An arginine projects from a loop of the target, a bacterial protein of the nuclear transport factor 2 family, beside strands bearing hydrophobic side chains. An 88-residue minibinder was varied against this site, each round mutating the best design so far, the baseline. All structures were computed, and every effect on binding was judged from a model's assessment of the interface rather than measured.

Target: MPAGSTEGAVIDRLFIGLEHGDVGAAVACLTDAATIWHSFDRVVHDVDSIRADWERLVAGSSLRRVTDVRRAPIPTGFVQQHLMTVHTRTGARLAWPACIVVRIEDGRIARLDEYLDRAGHFIPVEDSRTTPGLEPIDRSARTDGAAPDPIPR

Starting binder: MELEIKRVKLKDGNEYYVWIEKIGSSSYPIVGIIPAKNADDEDDIEFDESIKKVALNSDDPDEFDAEDVEVDGKLVDLNELIKEFYKQ

Predicted starting complex, target first:
């Protein structure tokens, strides 16, 4: 399967929807019976549950970005690694690496398993000089070629 | 925005404006902390990235066992801060 060609388009549309605060566009990327699972609580969420969670995410944040995307095909869809970045409306800046396993049915997402460490999120800039962790997003030049705004890439 | 900000006084006499926020299932709650001398009241707070934020390590405030955190050059007992926040 060609790496990254058209099979990732549906997950790209989902995250663009979330980046624009358009939860409806993101949900439209899911099949009607889709499920989403996260490693940190191991609860299976149906579409209505995940819609509610995404609505809370959008309401509480001023920026959502997915960067550093790496994708590999598997027989049922693909595995994707990326950096999820969120700025909250109170000025917190969160970033955590994630790995998702995505099953595709009829061009839509039927299942998404997300692996991430909730404790691995971004440390605010003042703490980053004294605390190990991910590079601060707003102060670090992205030198790996994948880090800045999705549009420039 | 339904953010609840409280003014918290610690045993050392220092006061802080404090809030606890959660923006979705992927993050632990985030504590925001400002020395009270830096704003006349909670309505004067200008939210930006320079405000001290500390991610918690549990969804349950009764299960925190946090290190002291530096706010404006002072070490702050985060466990005491959060206990005082919830007492109000």
């Amino acid at each position: 399967m060609p790496a990254g060609s058209t099979e990732g388009a549906v997950i790209d549309r989902l995250f663009i929807g979330l980046e624009h605060g358009d939860v409806g566009a993101a949900v439209a990327c899911l099949t009607d019976a889709a499920t989403i699972w996260h490693s940190f609580d191991r609860v299976v969420h149906d579409v209505d549950s995940i819609r509610a969670d995404w609505e809370r995410l959008v309401a509480g944040s001023s920026l959502r970005r997915v960067t550093d995307v790496r994708r590999a095909p598997i027989p049922t869809g693909f595995v994707q690694q990326h950096l999820m970045t969120v700025h909250t409306r109170t000025g917190a800046r969160l970033a955590w690496p994630a790995c998702i396993v995505v099953r595709i049915e009829d061009g839509r997402i039927a299942r998404l398993d997300e692996y991430l460490d909730r404790a691995g999120h971004f440390i605010p800039v003042e703490d980053s000089r004294t605390t190990p962790g991910l590079e601060p997003i707003d102060r670090s030049a992205r030198t790996d070629g994948a880090a800045p705004d999705p549009i420039p890439r | 925005m339904e953010l609840e900000i409280k003014r918290v006084k610690l045993k050392d006499g220092n006061e802080y404006y404090v809030w606890i926020e959660k923006i979705g299932s992927s993050s632990y709650p985030i504590v925001g902390i400002i020395p009270a001398k830096n704003a006349d009241d909670e309505d004067d707070i200008e939210f930006d990235e320079s405000i001290k934020k500390v991610a918690l390590n549990s969804d349950d405030p009764d299960e925190f066992d946090a290190e002291d955190v530096e706010v404006d050059g002072k070490l702050v007992d985060l466990n005491e801060l959060i206990k005082e926040f919830y007492k109000q």

Round 1 combined Glu49Leu and Lys53Arg, and predicted affinity decreased sharply. The binder's Glu49 had formed a salt bridge with target Arg93, and its Lys53 had hydrogen-bonded to the backbone of target Thr90. Leucine cannot form that bridge, but the variant could not be placed reliably, and neither mutation could be blamed alone.

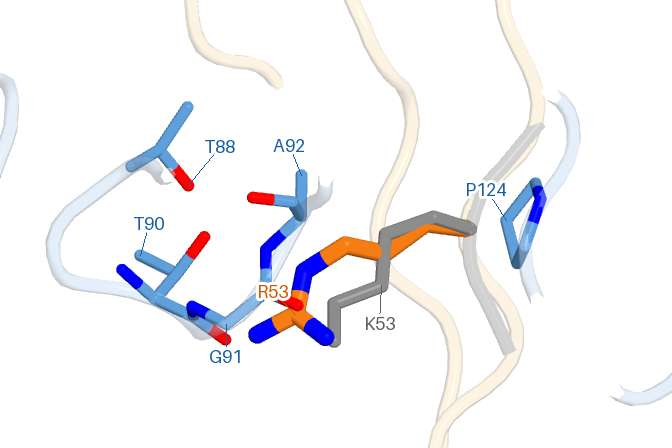
Lys53Arg overlaid on the baseline pose near target Thr90 and Ala92, with the old side chain gray, the new one orange and target residues blue. Only one of the repeated predictions is pictured each time, with dashes for its possible hydrogen bonds; the text goes by what most predictions agree on, which may be fewer bonds.

Round 2 introduced Ser26Asp and Ala55Gln, which together were predicted to bind more tightly. In a binder loop, Ser26 had only grazed the target, whereas aspartate packed against target Leu116, though near the like charge of Glu114. On the binder's fourth strand, glutamine traded alanine's contact with target His121 for packing on Phe122 and a hydrogen bond to the Gly120 backbone. Either could have helped, and both entered the baseline.

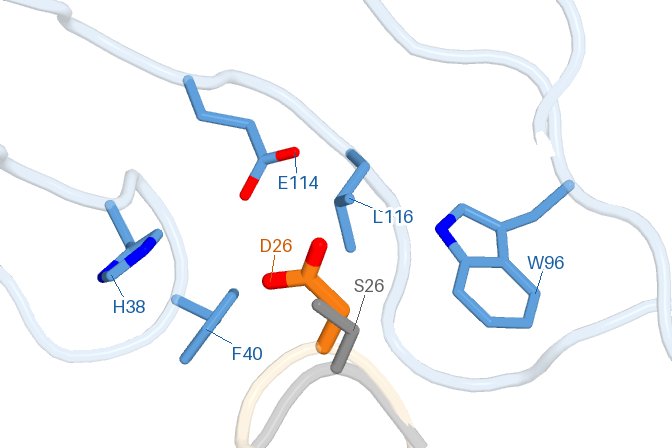
Ser26Asp beside target Trp96, Glu114 and Leu116.

Round 3 tested Glu49Arg, a large predicted loss. In this baseline, the glutamate lay against target Arg93 and Val125. Arginine would bring like charges together, a plausible penalty, although no dependable pose emerged to confirm it.

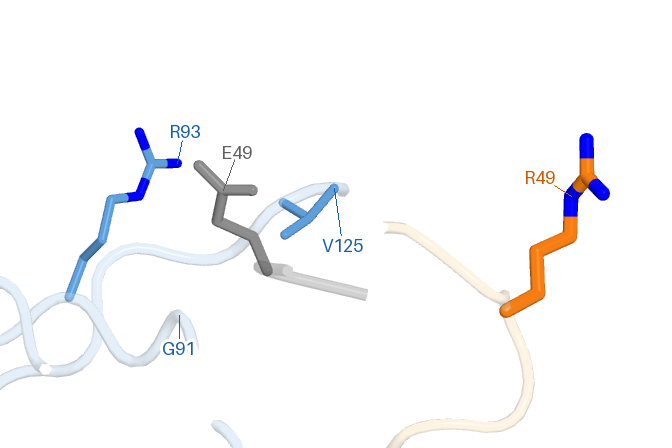
Glu49Arg overlaid on the baseline pose near target Arg93 and Val125.

In round 4, Ile23Glu came out far behind in the prediction. The isoleucine had packed on target Gly60 and Thr88 while its backbone hydrogen-bonded to that of Leu57. The variant's position was uncertain, but a carboxylate would probably be costly to bury in this snug spot.

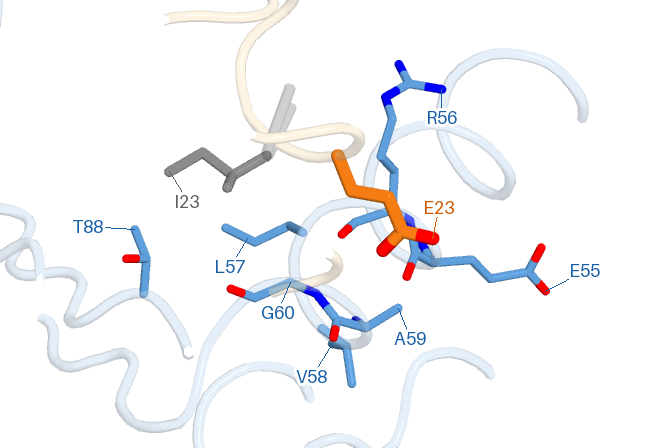
Ile23Glu overlaid on the baseline pose near target Leu57, Gly60 and Thr88.

Round 5 paired Ile30Phe with Phe47Leu and gave a much poorer predicted binder. Ile30, on the binder's third strand, had rested on target Leu94; the bulkier phenylalanine found no stable contact. Leucine at 47 still touched target Thr90, but binder Trp19 no longer did, and Ile23 lost its backbone bond. The pair apparently disturbed the surrounding fit.

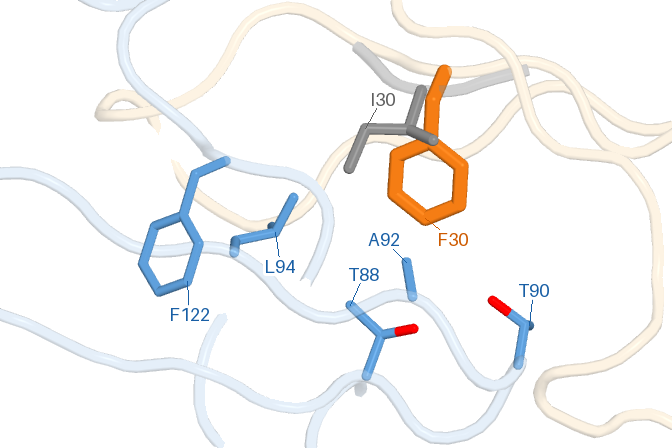
Ile30Phe near target Ala92, Leu94 and Phe122.

With Glu49Phe in round 6, predicted affinity fell steeply. An aromatic ring replaced the carboxylate beside target Arg93 and Val125, and the model could not settle on a complex. Such rings can stack on arginine, but there was no sign of that benefit here.

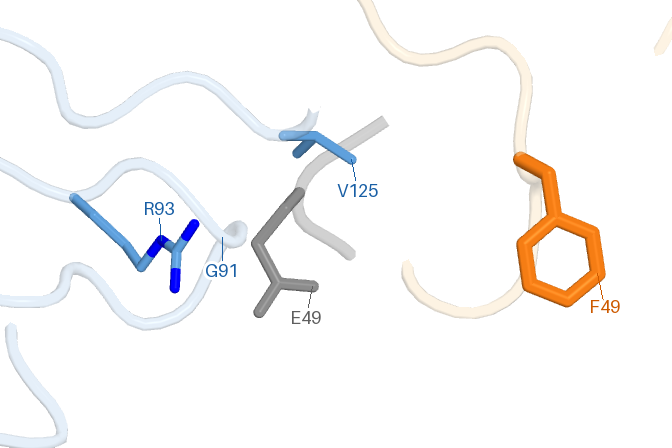
Glu49Phe overlaid on the baseline pose near target Arg93 and Val125.

Round 7, Trp19Asn with Ser25Asn, was predicted to bind far more weakly. The tryptophan had covered target Thr90, which asparagine scarcely reached. Asparagine at 25 kept most of serine's interactions but lost the backbone hydrogen bond to target Asp53. Losing the broad indole surface may have mattered, though it was not tested separately.

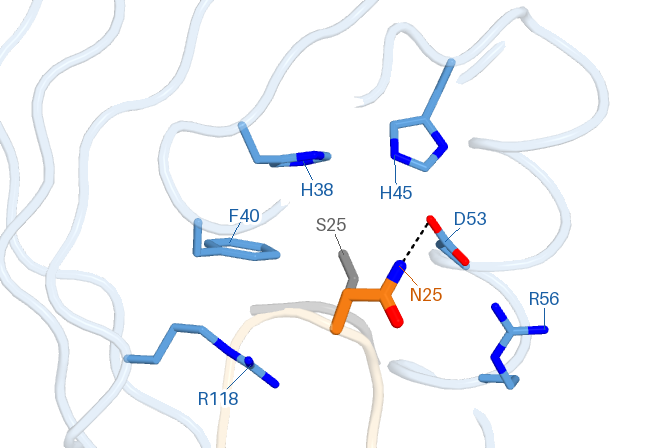
Ser25Asn among target Phe40, Asp53 and Arg118.

Round 8 brought Glu49Ile and Glu70Met, a heavy predicted loss with no trustworthy pose. Binder Glu70, on the fifth strand, had made no lasting target contact, so suspicion fell on the removal of the acid beside target Arg93.

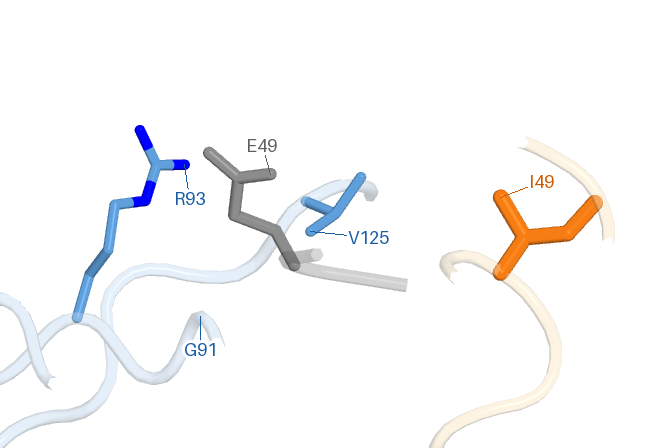
Glu49Ile overlaid on the baseline pose near target Arg93 and Val125.

Glu49Tyr, in round 9, also came out far behind in the prediction and left the complex unresolved. A hydroxyl did not rescue the ring. Every replacement had removed a negative charge near target Arg93, suggesting that charge mattered, although an effect on the binder's own loop was also possible.

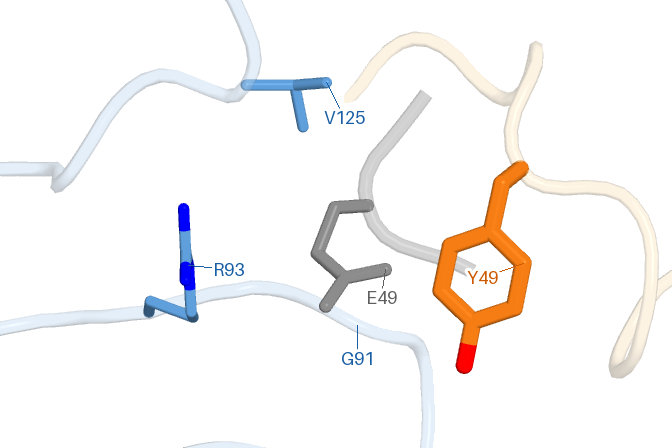
Glu49Tyr overlaid on the baseline pose near target Arg93 and Val125.

Round 10 tried Lys53Tyr, and predicted affinity increased. Tyrosine preserved lysine's hydrogen bond to the target Thr90 backbone and its packing on Gly91 and Ala92, while adding hydrogen bonds to the Thr90 side chain and Ala92 backbone. A rigid ring with a polar tip seemed well suited to this exposed backbone. Binder Ile23 lost its backbone bond but reached target Val86. Tyr53 was carried forward.

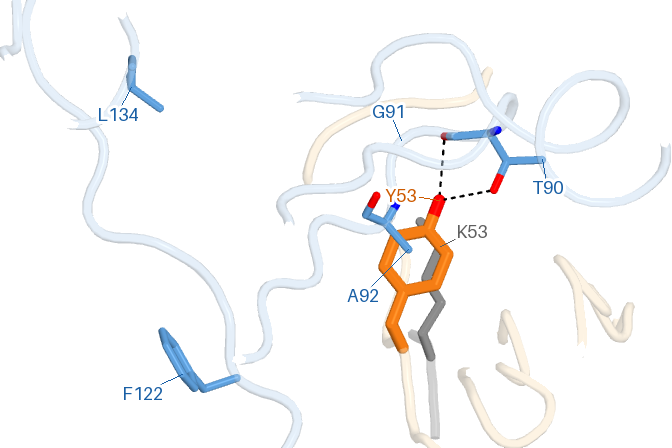
Lys53Tyr beside target Thr90, Gly91 and Ala92.

In round 11, Asp26Pro and Ser27Gln made a far poorer predicted binder. Proline added packing on target Phe40 and a backbone bond to Arg118, and glutamine reached Leu94 and Trp96. However, binder Ser25 lost its hydrogen bonds to target Asp53, and Ile23 left Val86. The new contacts may have come at the cost of the loop's shape.

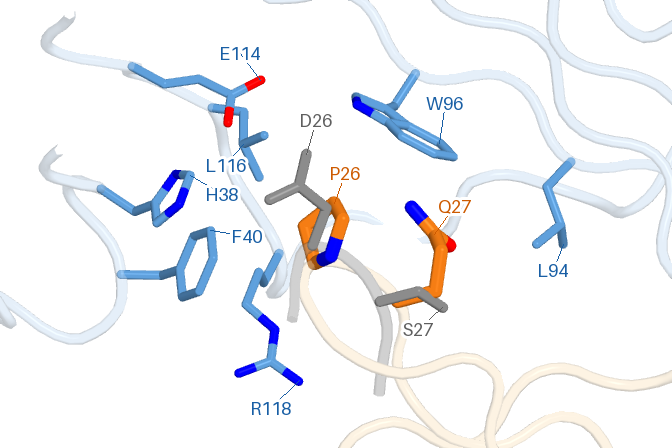
Asp26Pro and Ser27Gln near target Phe40, Leu94, Trp96 and Arg118.

Round 12 joined Asp26Ile to Tyr53Val, and the variant was predicted to bind more weakly. Isoleucine kept the packing on target Trp96 and Leu116 without a charge near Glu114. Valine, short and nonpolar, retained only the contact with target Ala92, and the binder shifted. The loss of tyrosine's hydrogen bonds was the likelier cause.

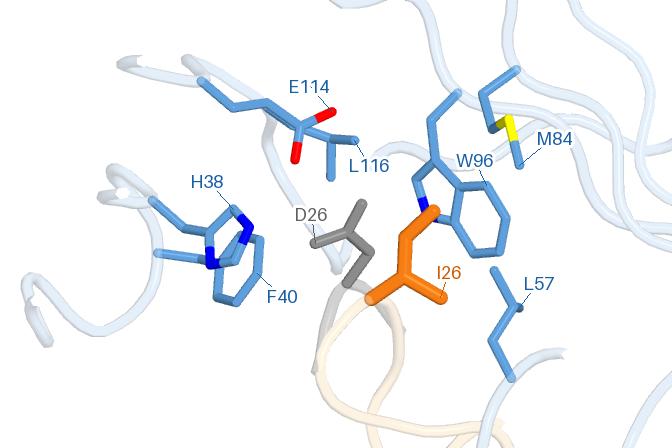
Asp26Ile beside target Trp96, Glu114 and Leu116.

Round 13, Ser25Gln with Tyr53Asn, produced a large predicted loss. Glutamine exchanged serine's side-chain bond to target Asp53 for one to His45 and no longer packed on Phe40. Asparagine, like valine, touched only target Ala92, suggesting that polarity without reach was insufficient at binder position 53.

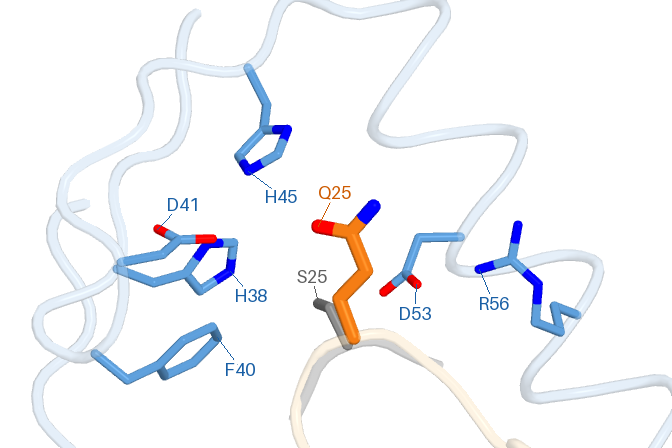
Ser25Gln near target Phe40, His45 and Asp53.

Round 14 combined Ser25Ile and Asp26Ile for a predicted gain. Ile25 gave up serine's side-chain hydrogen bond and Phe40 contact but packed on target His38, His45 and Asp53, keeping the backbone bonds to Asp53 and Arg118. Ile26 removed the charge near target Glu114 and added a backbone bond to Trp96, while binder Ile23 regained its bond to target Leu57. Nonpolar side chains apparently suited this ring-lined hollow, and both joined the baseline, their separate contributions unknown.

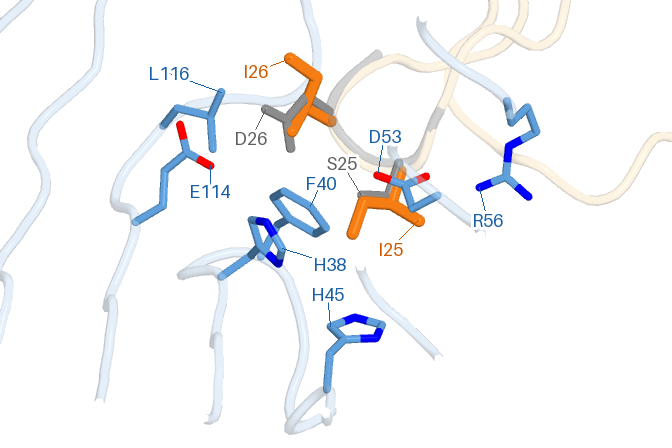
Ser25Ile and Asp26Ile among target His38, His45, Asp53 and Leu116.

With Ser27Trp and Tyr53Arg in round 15, predicted affinity decreased greatly. Tryptophan reached target Leu57 and Val86 but lost serine's backbone bond to Arg118. It may have crowded its neighbors, since binder Ile23 left Val86 and Ile26 lost its bond to Trp96. Arginine kept the target Thr90 backbone bond but lacked tyrosine's other hydrogen bonds and its packing on Gly91 and Phe122.

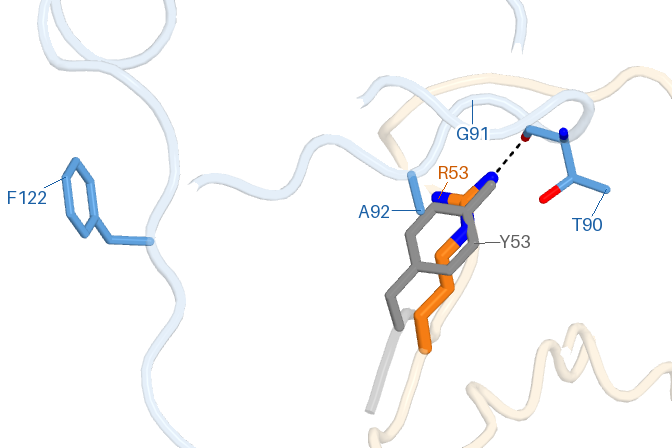
Tyr53Arg beside target Thr90, Ala92 and Phe122.

Round 16 tested Ile26Leu, which left predicted affinity essentially unchanged. Leucine maintained the packing and backbone bond with target Trp96 and touched Leu57 instead of Leu116. The position seemed to accept either branching pattern, and isoleucine stayed.

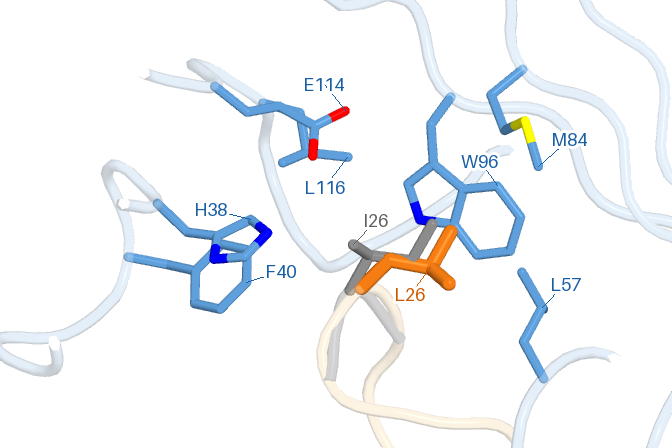
Ile26Leu near target Leu57, Trp96 and Leu116.

The best design was therefore that of round 14, differing from the start by Ser25Ile, Ser26Ile, Lys53Tyr and Ala55Gln. It had a confidently modelled interface and was predicted to bind far more tightly than the starting binder.

Final binder: MELEIKRVKLKDGNEYYVWIEKIGIISYPIVGIIPAKNADDEDDIEFDESIKYVQLNSDDPDEFDAEDVEVDGKLVDLNELIKEFYKQ

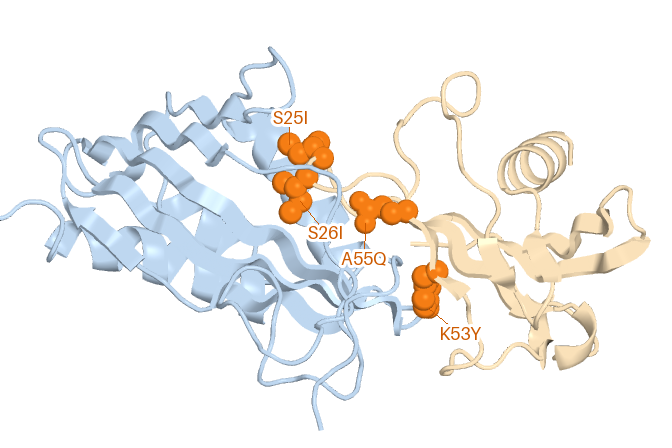
The final complex, with the target pale blue, the binder pale orange and the side chains that differ from the start as orange spheres.

For this target, the predictions favored a binder loop with aliphatic side chains at 23, 25 and 26 and a small serine at 27, its backbone hydrogen-bonded to target Leu57, Asp53, Trp96 and Arg118. They favored a polar-tipped aromatic at binder position 53, against target Thr90 to Ala92, and glutamine at 55, reaching target Gly120 and Phe122. Around these, the binder retained Trp19, Glu21 and Phe47 at target Thr90, Ile30 on Leu94, and Tyr28 and the salt-bridging Asp59 at Arg118.

The clearest things to avoid were a negative charge at binder position 23 and replacement of Glu49, even though the final contacts did not explain that glutamate's importance. Less certainly, because they were tested in pairs, the predictions disfavored short side chains at 19 and 53, proline at 26, and added bulk at 27 or 30.